# Side-chain swaps in a minibinder against an SGNH esterase domain protein

The target is an SGNH hydrolase-type esterase domain-containing protein from Bacteroidota.

Target sequence: MLWYEDEIQRLEKQRTALTYKPNTLFYGSSSIRQWISLADDFKGLQTVNLGFGGSTLAACAWFFNRVTNGYEPDRLIVYAGDNDLADGRHPQEVAISFEYLAKRVKERYNQLPCYFISLKPSIARWGLIEQFRYTNELIAADIEKNHPDWHWVDIFTPLLNNNGKPNADYFIADGLHLNEKGYQLWSSILHNALALK

Starting binder, the first baseline: MSDVEKIEKVAKSNREELIELLKKYKGIYGLSALVSLIDIYLVEDKEEKKEQAEFGKKQYERLFEKYGPMPDLFKEILKQIKRLLKELE

A model of the two together, with the target as the first chain:
């Protein structure tokens, strides 16, 4: 986990600079980190963005205690696992990383409501789509069977067009990261999942 | 650090066995999995290296327990983690 140290230290400095106590943690990879509108999209919540660049679900599991030290949230939202697959990790490896993250969350917070955002069907990573589908299947099944405090949030299906391909209207030019419209879709889905409004 | 830089640092540290595994297990799954093992070897602090190796060992043991038969590469990765842990004792 050597190459995340600068990002983790940035998150630790962010914690010490906060003038409020977050009740909602957003944790994960670049899709979380780059969610610039996060605070505005969830104005009724006291959010903190704990995304760190290039993070894998394995790294999220490893750094969880360190990144969350000092926070006492009401809920946790997670998006990670796509970088694991892009790095060539097997779907079962990603599913084991989720299991370990869930174990750390339970040990630290006990019955914290947690929301796992499904891996997104991006244009840039369409060549791996079957691995993405299978990983989503494994994690969603594990949540339903073994993790009653976790909730599956399906953003995969709404990002597809009528032909079953990624809808380009939700992505910036790199075909990987969401644009503003993509984040408004995620916000809308999460508002329903969190029973806001 | 790039994957090339990581491989070069491991070669300079006399981890020739790991380089031979990289050659043997070509492809996206082979390279990525072995790069993660290389990251553990590059940790300078002995106790942190041991902690990361223990973490990896537990994850691969759980992987085999939960999902059964896996590609031979995963068995080799676990074998290399266990070897590293013995070296750090």
């Amino acid at each position: 986990m050597l190459w995340y140290e600068d990002e983790i230290q940035r998150l630790e400095k962010q914690r010490t600079a906060l003038t409020y106590k977050p009740n909602t943690l957003f944790y994960g990879s670049s899709s979380i980190r780059q969610w610039i509108s996060l605070a505005d999209d969830f104005k009724g919540l006291q959010t903190v963005n704990l995304g760190f660049g290039g993070s894998t679900l394995a790294a999220c599991a490893w750094f969880f205690n360190r990144v969350t030290n000092g926070y006492e949230p009401d809920r946790l939202i997670v998006y990670a696992g796509d970088n694991d697959l892009a790095d060539g990790r097997h779907p079962q490896e990603v599913a084991i990383s989720f299991e370990y993250l869930a174990k750390r969350v339970k040990e630290r917070y006990n019955q914290l409501p947690c929301y796992f955002i499904s891996l997104k069907p991006s244009i840039a990573r369409w060549g791996l789509i079957e691995q993405f589908r299978y990983t989503n299947e494994l994690i969603a099944a594990d949540i339903e069977k073994n993790h009653p405090d976790w909730h599956w949030v399906d953003i995969f299906t709404p990002l597809l067009n009528n032909n079953g391909k990624p809808n380009a209207d939700y992505f910036i030019a790199d075909g990987l990261h969401l644009n503003e419209k993509g984040y408004q879709l995620w916000s809308s889905i999460l508002h329903n999942a969190l029973a806001l409004k | 650090m790039s994957d090339v830089e990581k491989i070069e640092k491991v070669a300079k540290s006399n981890r020739e066995e790991l380089i031979e595994l990289l050659k043997k297990y070509k492809g996206i799954y082979g390279l990525s999995a072995l790069v993660s093992l290389i990251d553990i070897y590059l940790v300078e602090d002995k106790e942190e290296k041991k902690e990361q190796a223990e973490f990896g060992k537990k994850q691969y043991e759980r992987l085999f327990e939960k999902y059964g038969p896996m590609p031979d590469l995963f068995k080799e990765i676990l074998k290399q983690i266990k070897r590293l842990l013995k070296e750090l004792e």

All structures and binding outcomes here are computed predictions, not measurements.

## F55L and L63S

Do F55L and L63S make this a better binder?

Result: No, a far worse one by prediction, with no reliable pose. In the baseline, binder F55 rests against target A61, W62 and Y100, and binder L63 against target Q92, E93 and I96. Both swaps shrink helix 4's nonpolar face, which may explain the loss.

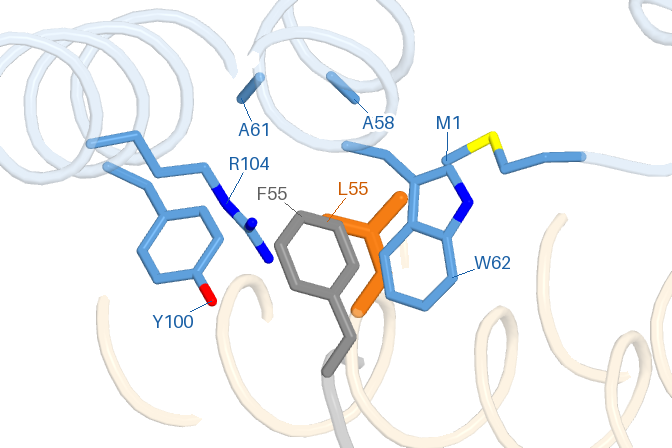
F55L overlaid on the baseline pose, with the old side chain gray, the new one orange and target residues, including A61, W62 and Y100, blue. In every panel, a dashed line is a polar contact in that particular model; some don't hold up in repeat predictions, and the text doesn't count them.

## S32R and R62F

What's the likely effect of S32R with R62F?

Result: Likely a large loss in binding. Binder S32 hydrogen-bonds to the target's D87 backbone, and binder R62 forms a salt bridge with target E99. The mutant cannot be placed with confidence, but arginine may crowd the target loop, and phenylalanine cannot pair with a charge.

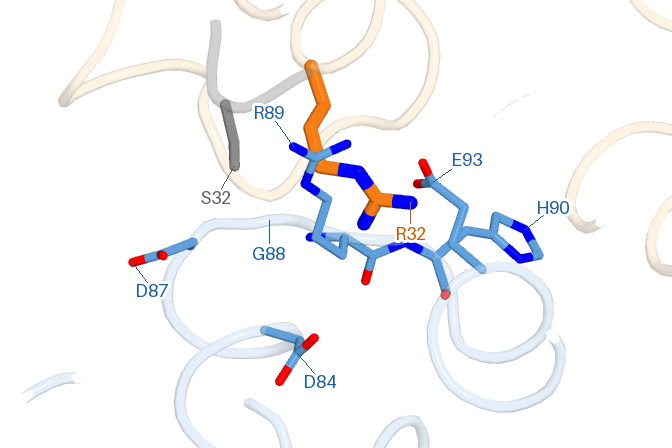
S32R overlaid on the baseline pose, beside target D87, G88 and R89.

## L42F and E51V

What binding outcome is expected of L42F with E51V, relative to the baseline?

Result: Likely impaired. Binder position 42 only grazes target L2 with either side chain, while V51 sits more closely against target W62 than the glutamate does. These contacts do not explain the decline.

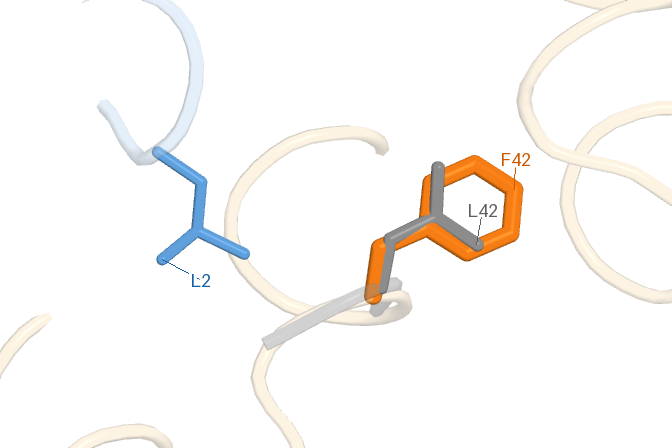
L42F beside target L2.

## F55Q and F74R

Claim: the mutant with F55Q and F74R binds better than the baseline. Agree or disagree?

Result: Disagree; it is predicted to bind far worse, and its placement is uncertain. Polar side chains replace the binder rings covering target A61, W62 and Y100 (from position 55) and H90 and E93 (from 74). Either loss of packing could be responsible.

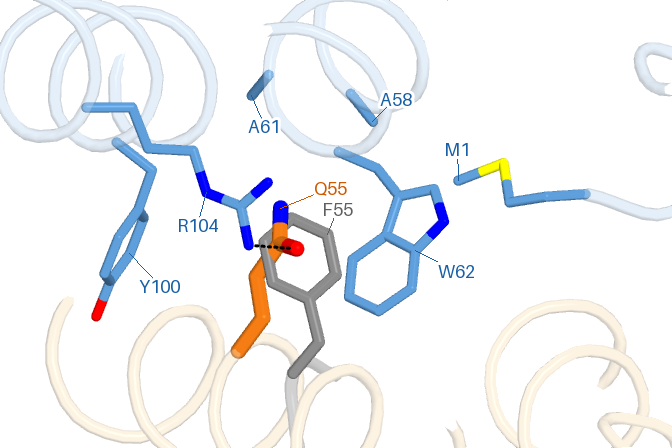
F55Q near target A61, W62 and Y100.

## L42V and K66Y

May I ask whether L42V with K66Y is bad news for binding?

Result: Yes, very bad news in the prediction, which yields no dependable pose. Binder L42 hardly reaches target L2, whereas binder K66 lies along target I96 and forms salt bridges with E99 and D142. Losing that positive charge is a plausible cause, though neither swap is tested alone.

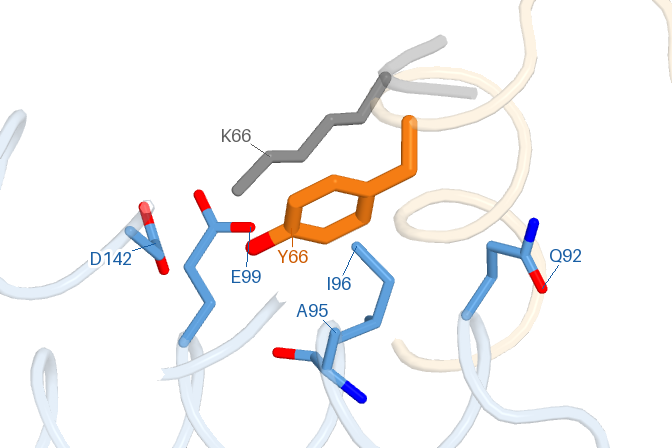
K66Y overlaid on the baseline pose, near target I96, E99 and D142.

## K6M, I28L, Y29E and Y67S

Do K6M, I28L, Y29E and Y67S make a better binder?

Result: No, a far worse one is predicted, without a settled pose. Binder K6 meets target W3, and binder I28 skims the target around D87. Binder Y29 covers target G88, R89 and H90, while binder Y67 covers Q92, A95 and I96. Removing these rings probably costs useful packing.

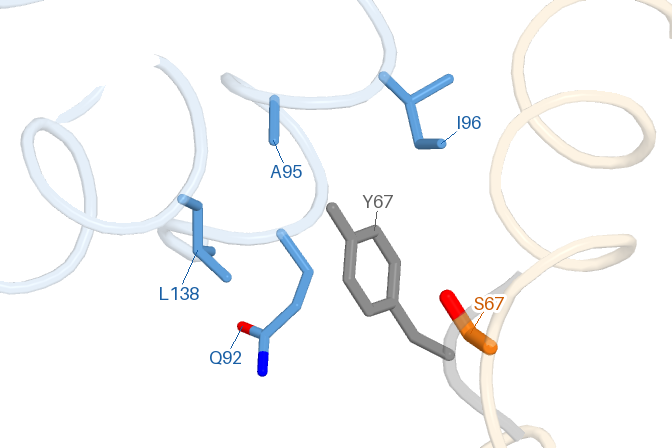
Y67S overlaid on the baseline pose, near target Q92, A95 and I96.

## F55I and Q59Y

What's the likely effect of F55I with Q59Y?

Result: Likely a large gain in binding, and both swaps enter the baseline. Where binder Q59 only brushes the target, Y59 lies against target E93, I96 and S97 and hydrogen-bonds to the E93 backbone. Binder I55 keeps target Y100 but gives up A61 and W62, so the new ring may outweigh a loss next to it, although the swaps are not separated.

Elsewhere, binder L22, G27 and S32 gain contacts with target W3, D87 and R89, respectively, while binder Q52 and R62 lose their packing against target M1 and I96.

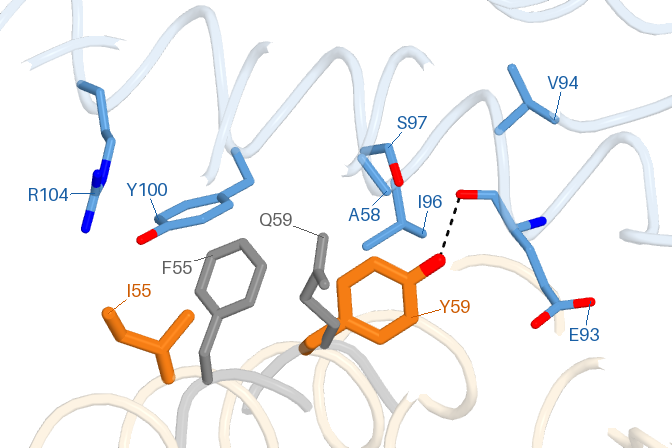
Q59Y and F55I near target E93, I96, S97 and Y100.

## A33W, D39V, L63I and K66N

How are A33W, D39V, L63I and K66N expected to fare against the baseline?

Result: Binding is likely much impaired, and no trustworthy pose emerges. Valine cannot reproduce binder D39's hydrogen bond to the target's M1 backbone, nor asparagine binder K66's salt bridges. Tryptophan may also crowd target R89 and E93, and isoleucine may fit differently against target I96.

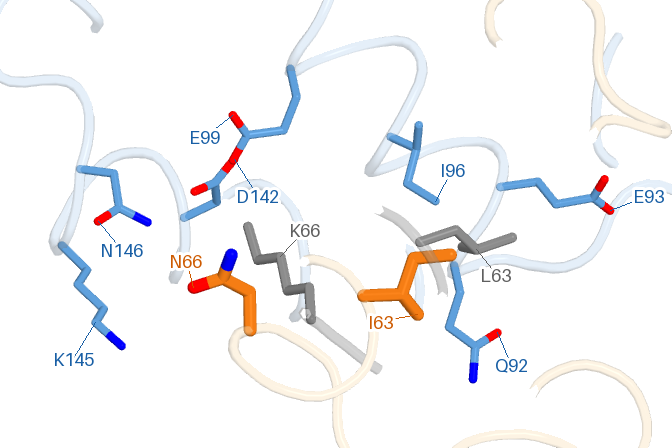
L63I and K66N near target Q92, E93, I96, E99 and D142.

## R15K and K26E

Claim: R15K with K26E improves on the baseline. Agree or disagree?

Result: Disagree; computed binding is far worse, with no convincing placement. R15K preserves the charge at a marginal contact with target L2. K26E reverses the charge of a side chain lying against target D87, so repulsion between acids is a reasonable inference.

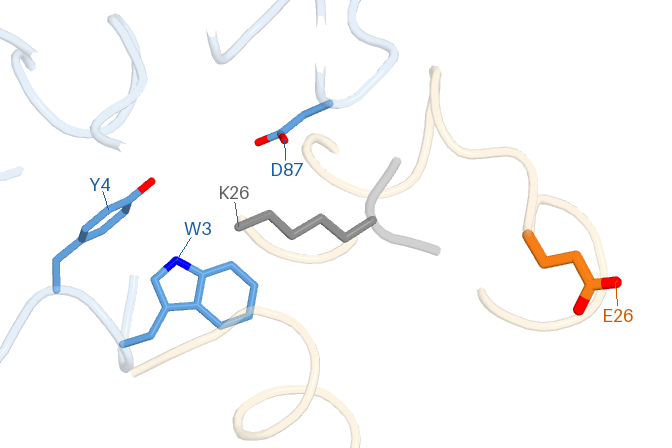
K26E overlaid on the baseline pose, near target W3, Y4 and D87.

## I19V, A33K, D39P and L63A

Would you say I19V, A33K, D39P and L63A are bad news for binding?

Result: Yes, predicted binding falls sharply and the pose is unresolved. I19V and L63A trim side chains that touch target L2 and I96, respectively. Proline may distort binder helix 3, and lysine adds positive charge near target R89. Any of these could contribute.

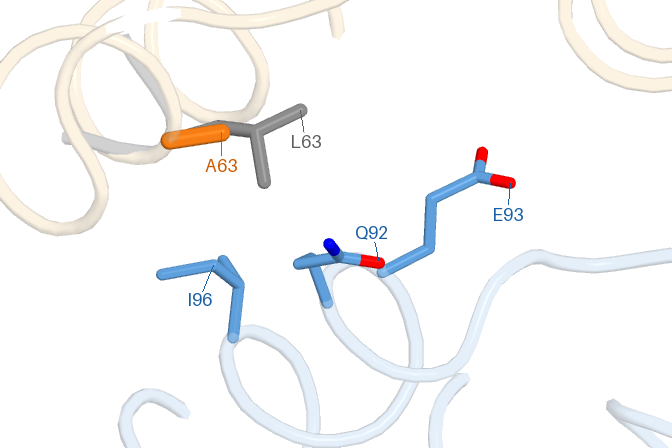
L63A near target Q92, E93 and I96.

## L22M, K26L, I40F and K66H

Do L22M, K26L, I40F and K66H make this a better binder?

Result: No, a far worse one as modelled, lacking a reliable pose. The binder loses its lysines beside target D87, E99 and D142, and leucine and mostly neutral histidine probably suit those acids poorly. The other swaps alter side chains beside target W3 and W62, so the cause stays open.

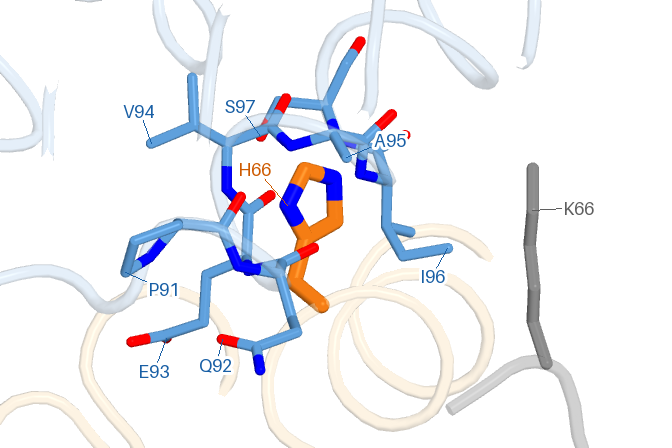
K66H overlaid on the baseline pose, near target Q92, A95 and I96.

## Q52Y and F74N

What's the likely effect of Q52Y with F74N?

Result: Likely a large loss in binding, with no clear bound arrangement. Binder Q52 leans on target W62, and binder F74 on target H90 and E93. This is another failure with a polar residue at 74, suggesting that its ring matters, though tyrosine at 52 may also fit badly.

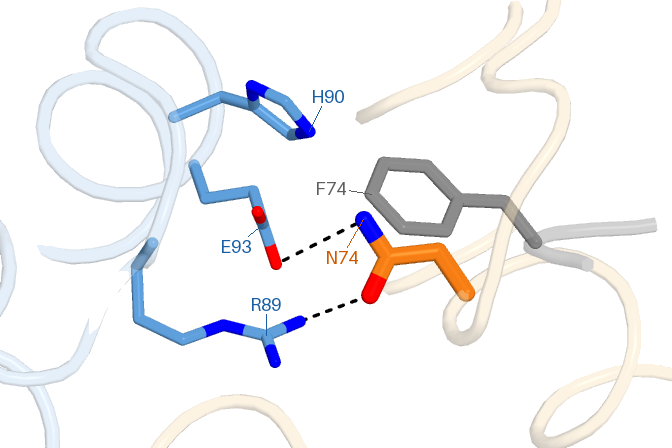
F74N near target R89, H90 and E93.

## L22Y, Q52F, I55F and Y59F

What outcome is expected of L22Y, Q52F, I55F and Y59F, relative to the baseline?

Result: Binding is likely improved, and this mutant becomes the baseline. Binder Y22 adds a hydrogen bond to its packing against target W3. Binder F52 reaches target M1 as well as W62, and the restored F55 spans target W62 and Y100. Binder F59 still covers target E93, I96 and S97, so the tyrosine's hydrogen bond appears dispensable.

Binder R62 also regains target I96, while binder V43 loses target W62. Broader aromatic packing plausibly explains the gain, but no single swap can take the credit.

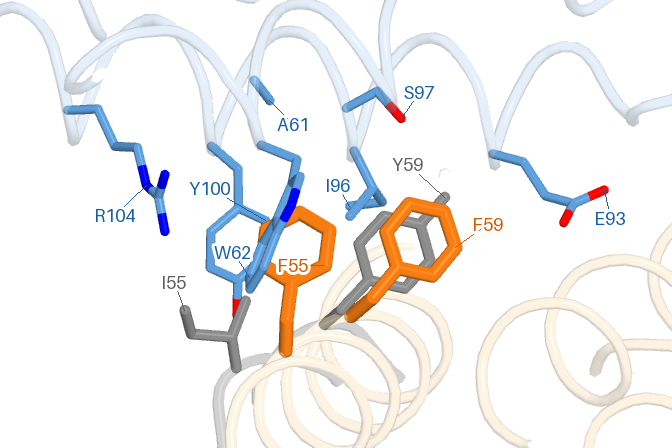
Y59F and I55F near target W62, E93, I96, S97 and Y100.

## Y22I, S32V, D39Y and K66R

Claim: the mutant with Y22I, S32V, D39Y and K66R beats the baseline. Agree or disagree?

Result: Disagree; it is expected to bind far worse. Binder I22 loses hold of target W3. Binder V32 still touches target G88 but lacks serine's hydrogen bonds to the D87–R89 backbone, and binder Y39 trades hydrogen bonds with target M1 and W3 for packing. Binder K26 and G27 also lose their contacts with target D87, as does binder L42 with target L2. Since binder R66 keeps lysine's contacts, the lost hydrogen bonds seem the likelier cause.

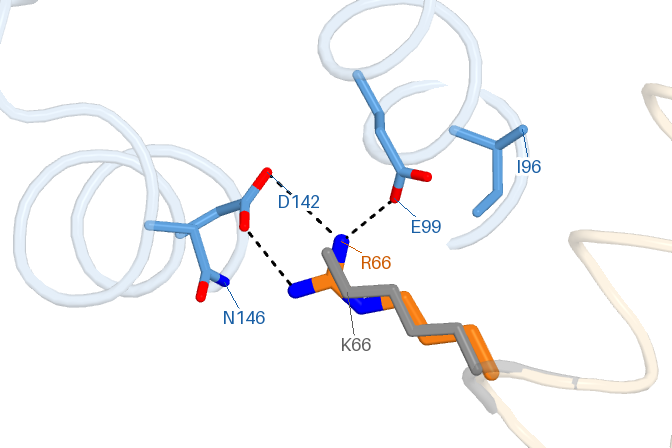
K66R near target I96, E99 and D142.

## V4F, Y22R, S36F and Y67F

May I ask whether V4F, Y22R, S36F and Y67F are bad news for binding?

Result: No, neither good nor bad: predicted binding is about equal, and the baseline stays. Binder position 4 has no lasting contact either way, and binder F67 retains tyrosine's packing against target Q92, A95, I96 and L138. Binder R22 stays against target W3 without the hydrogen bond, and binder F36 merely grazes target R89, to which serine hydrogen-bonds. Binder D39 also loses its bond to target M1. Binder K26 shifts from packing to a salt bridge with target D87, perhaps offsetting these losses.

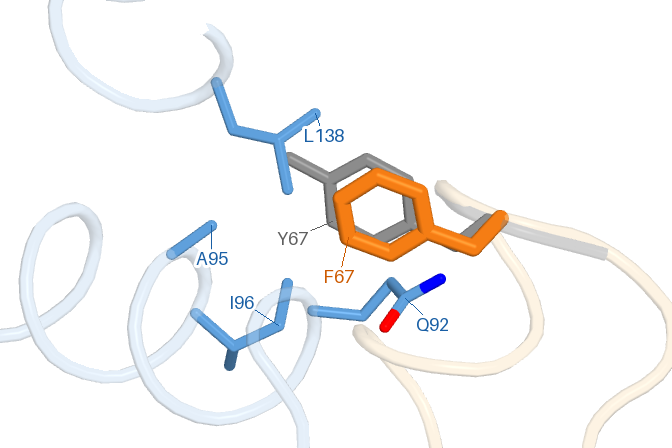
Y67F near target Q92, A95, I96 and L138.

## The overall design and the target's preferences

The best design is the mutant made by L22Y, Q52F, I55F and Y59F. Its net changes from the start are L22Y, Q52F and Q59F, and it is predicted to bind far better, with a confidently modelled interface.

Final sequence: MSDVEKIEKVAKSNREELIELYKKYKGIYGLSALVSLIDIYLVEDKEEKKEFAEFGKKFYERLFEKYGPMPDLFKEILKQIKRLLKELE

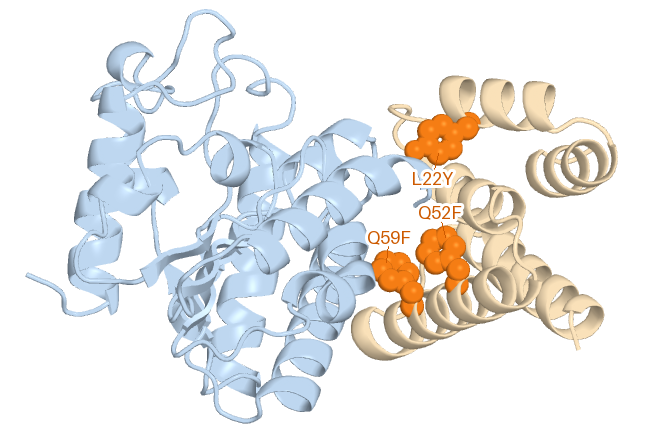
The whole final complex, with the target pale blue, the binder pale orange and side chains that differ from the start as orange spheres.

The predictions favor a broad aromatic and nonpolar face on binder helix 4: F52 and F55 around target W62, and F59, L63 and a ring at 67 around target I96. Isoleucine is tolerated at 55 alongside Y59. Binder rings at 29 and 74 cover target H90, and binder Y22 engages target W3.

Around that face, they favor positive binder residues at 26, 62 and 66 opposite target D87, E99 and D142. They also favor a small hydrogen-bonding residue at 32 against the target's D87–R89 backbone, and aspartate at 39 near target M1 and W3.

They argue against shrinking binder L63, replacing the rings at 29, 55, 67 or 74 with non-aromatic polar residues, removing those positive charges, or giving up serine at 32. Because every mutant combines swaps, each of these preferences remains an inference.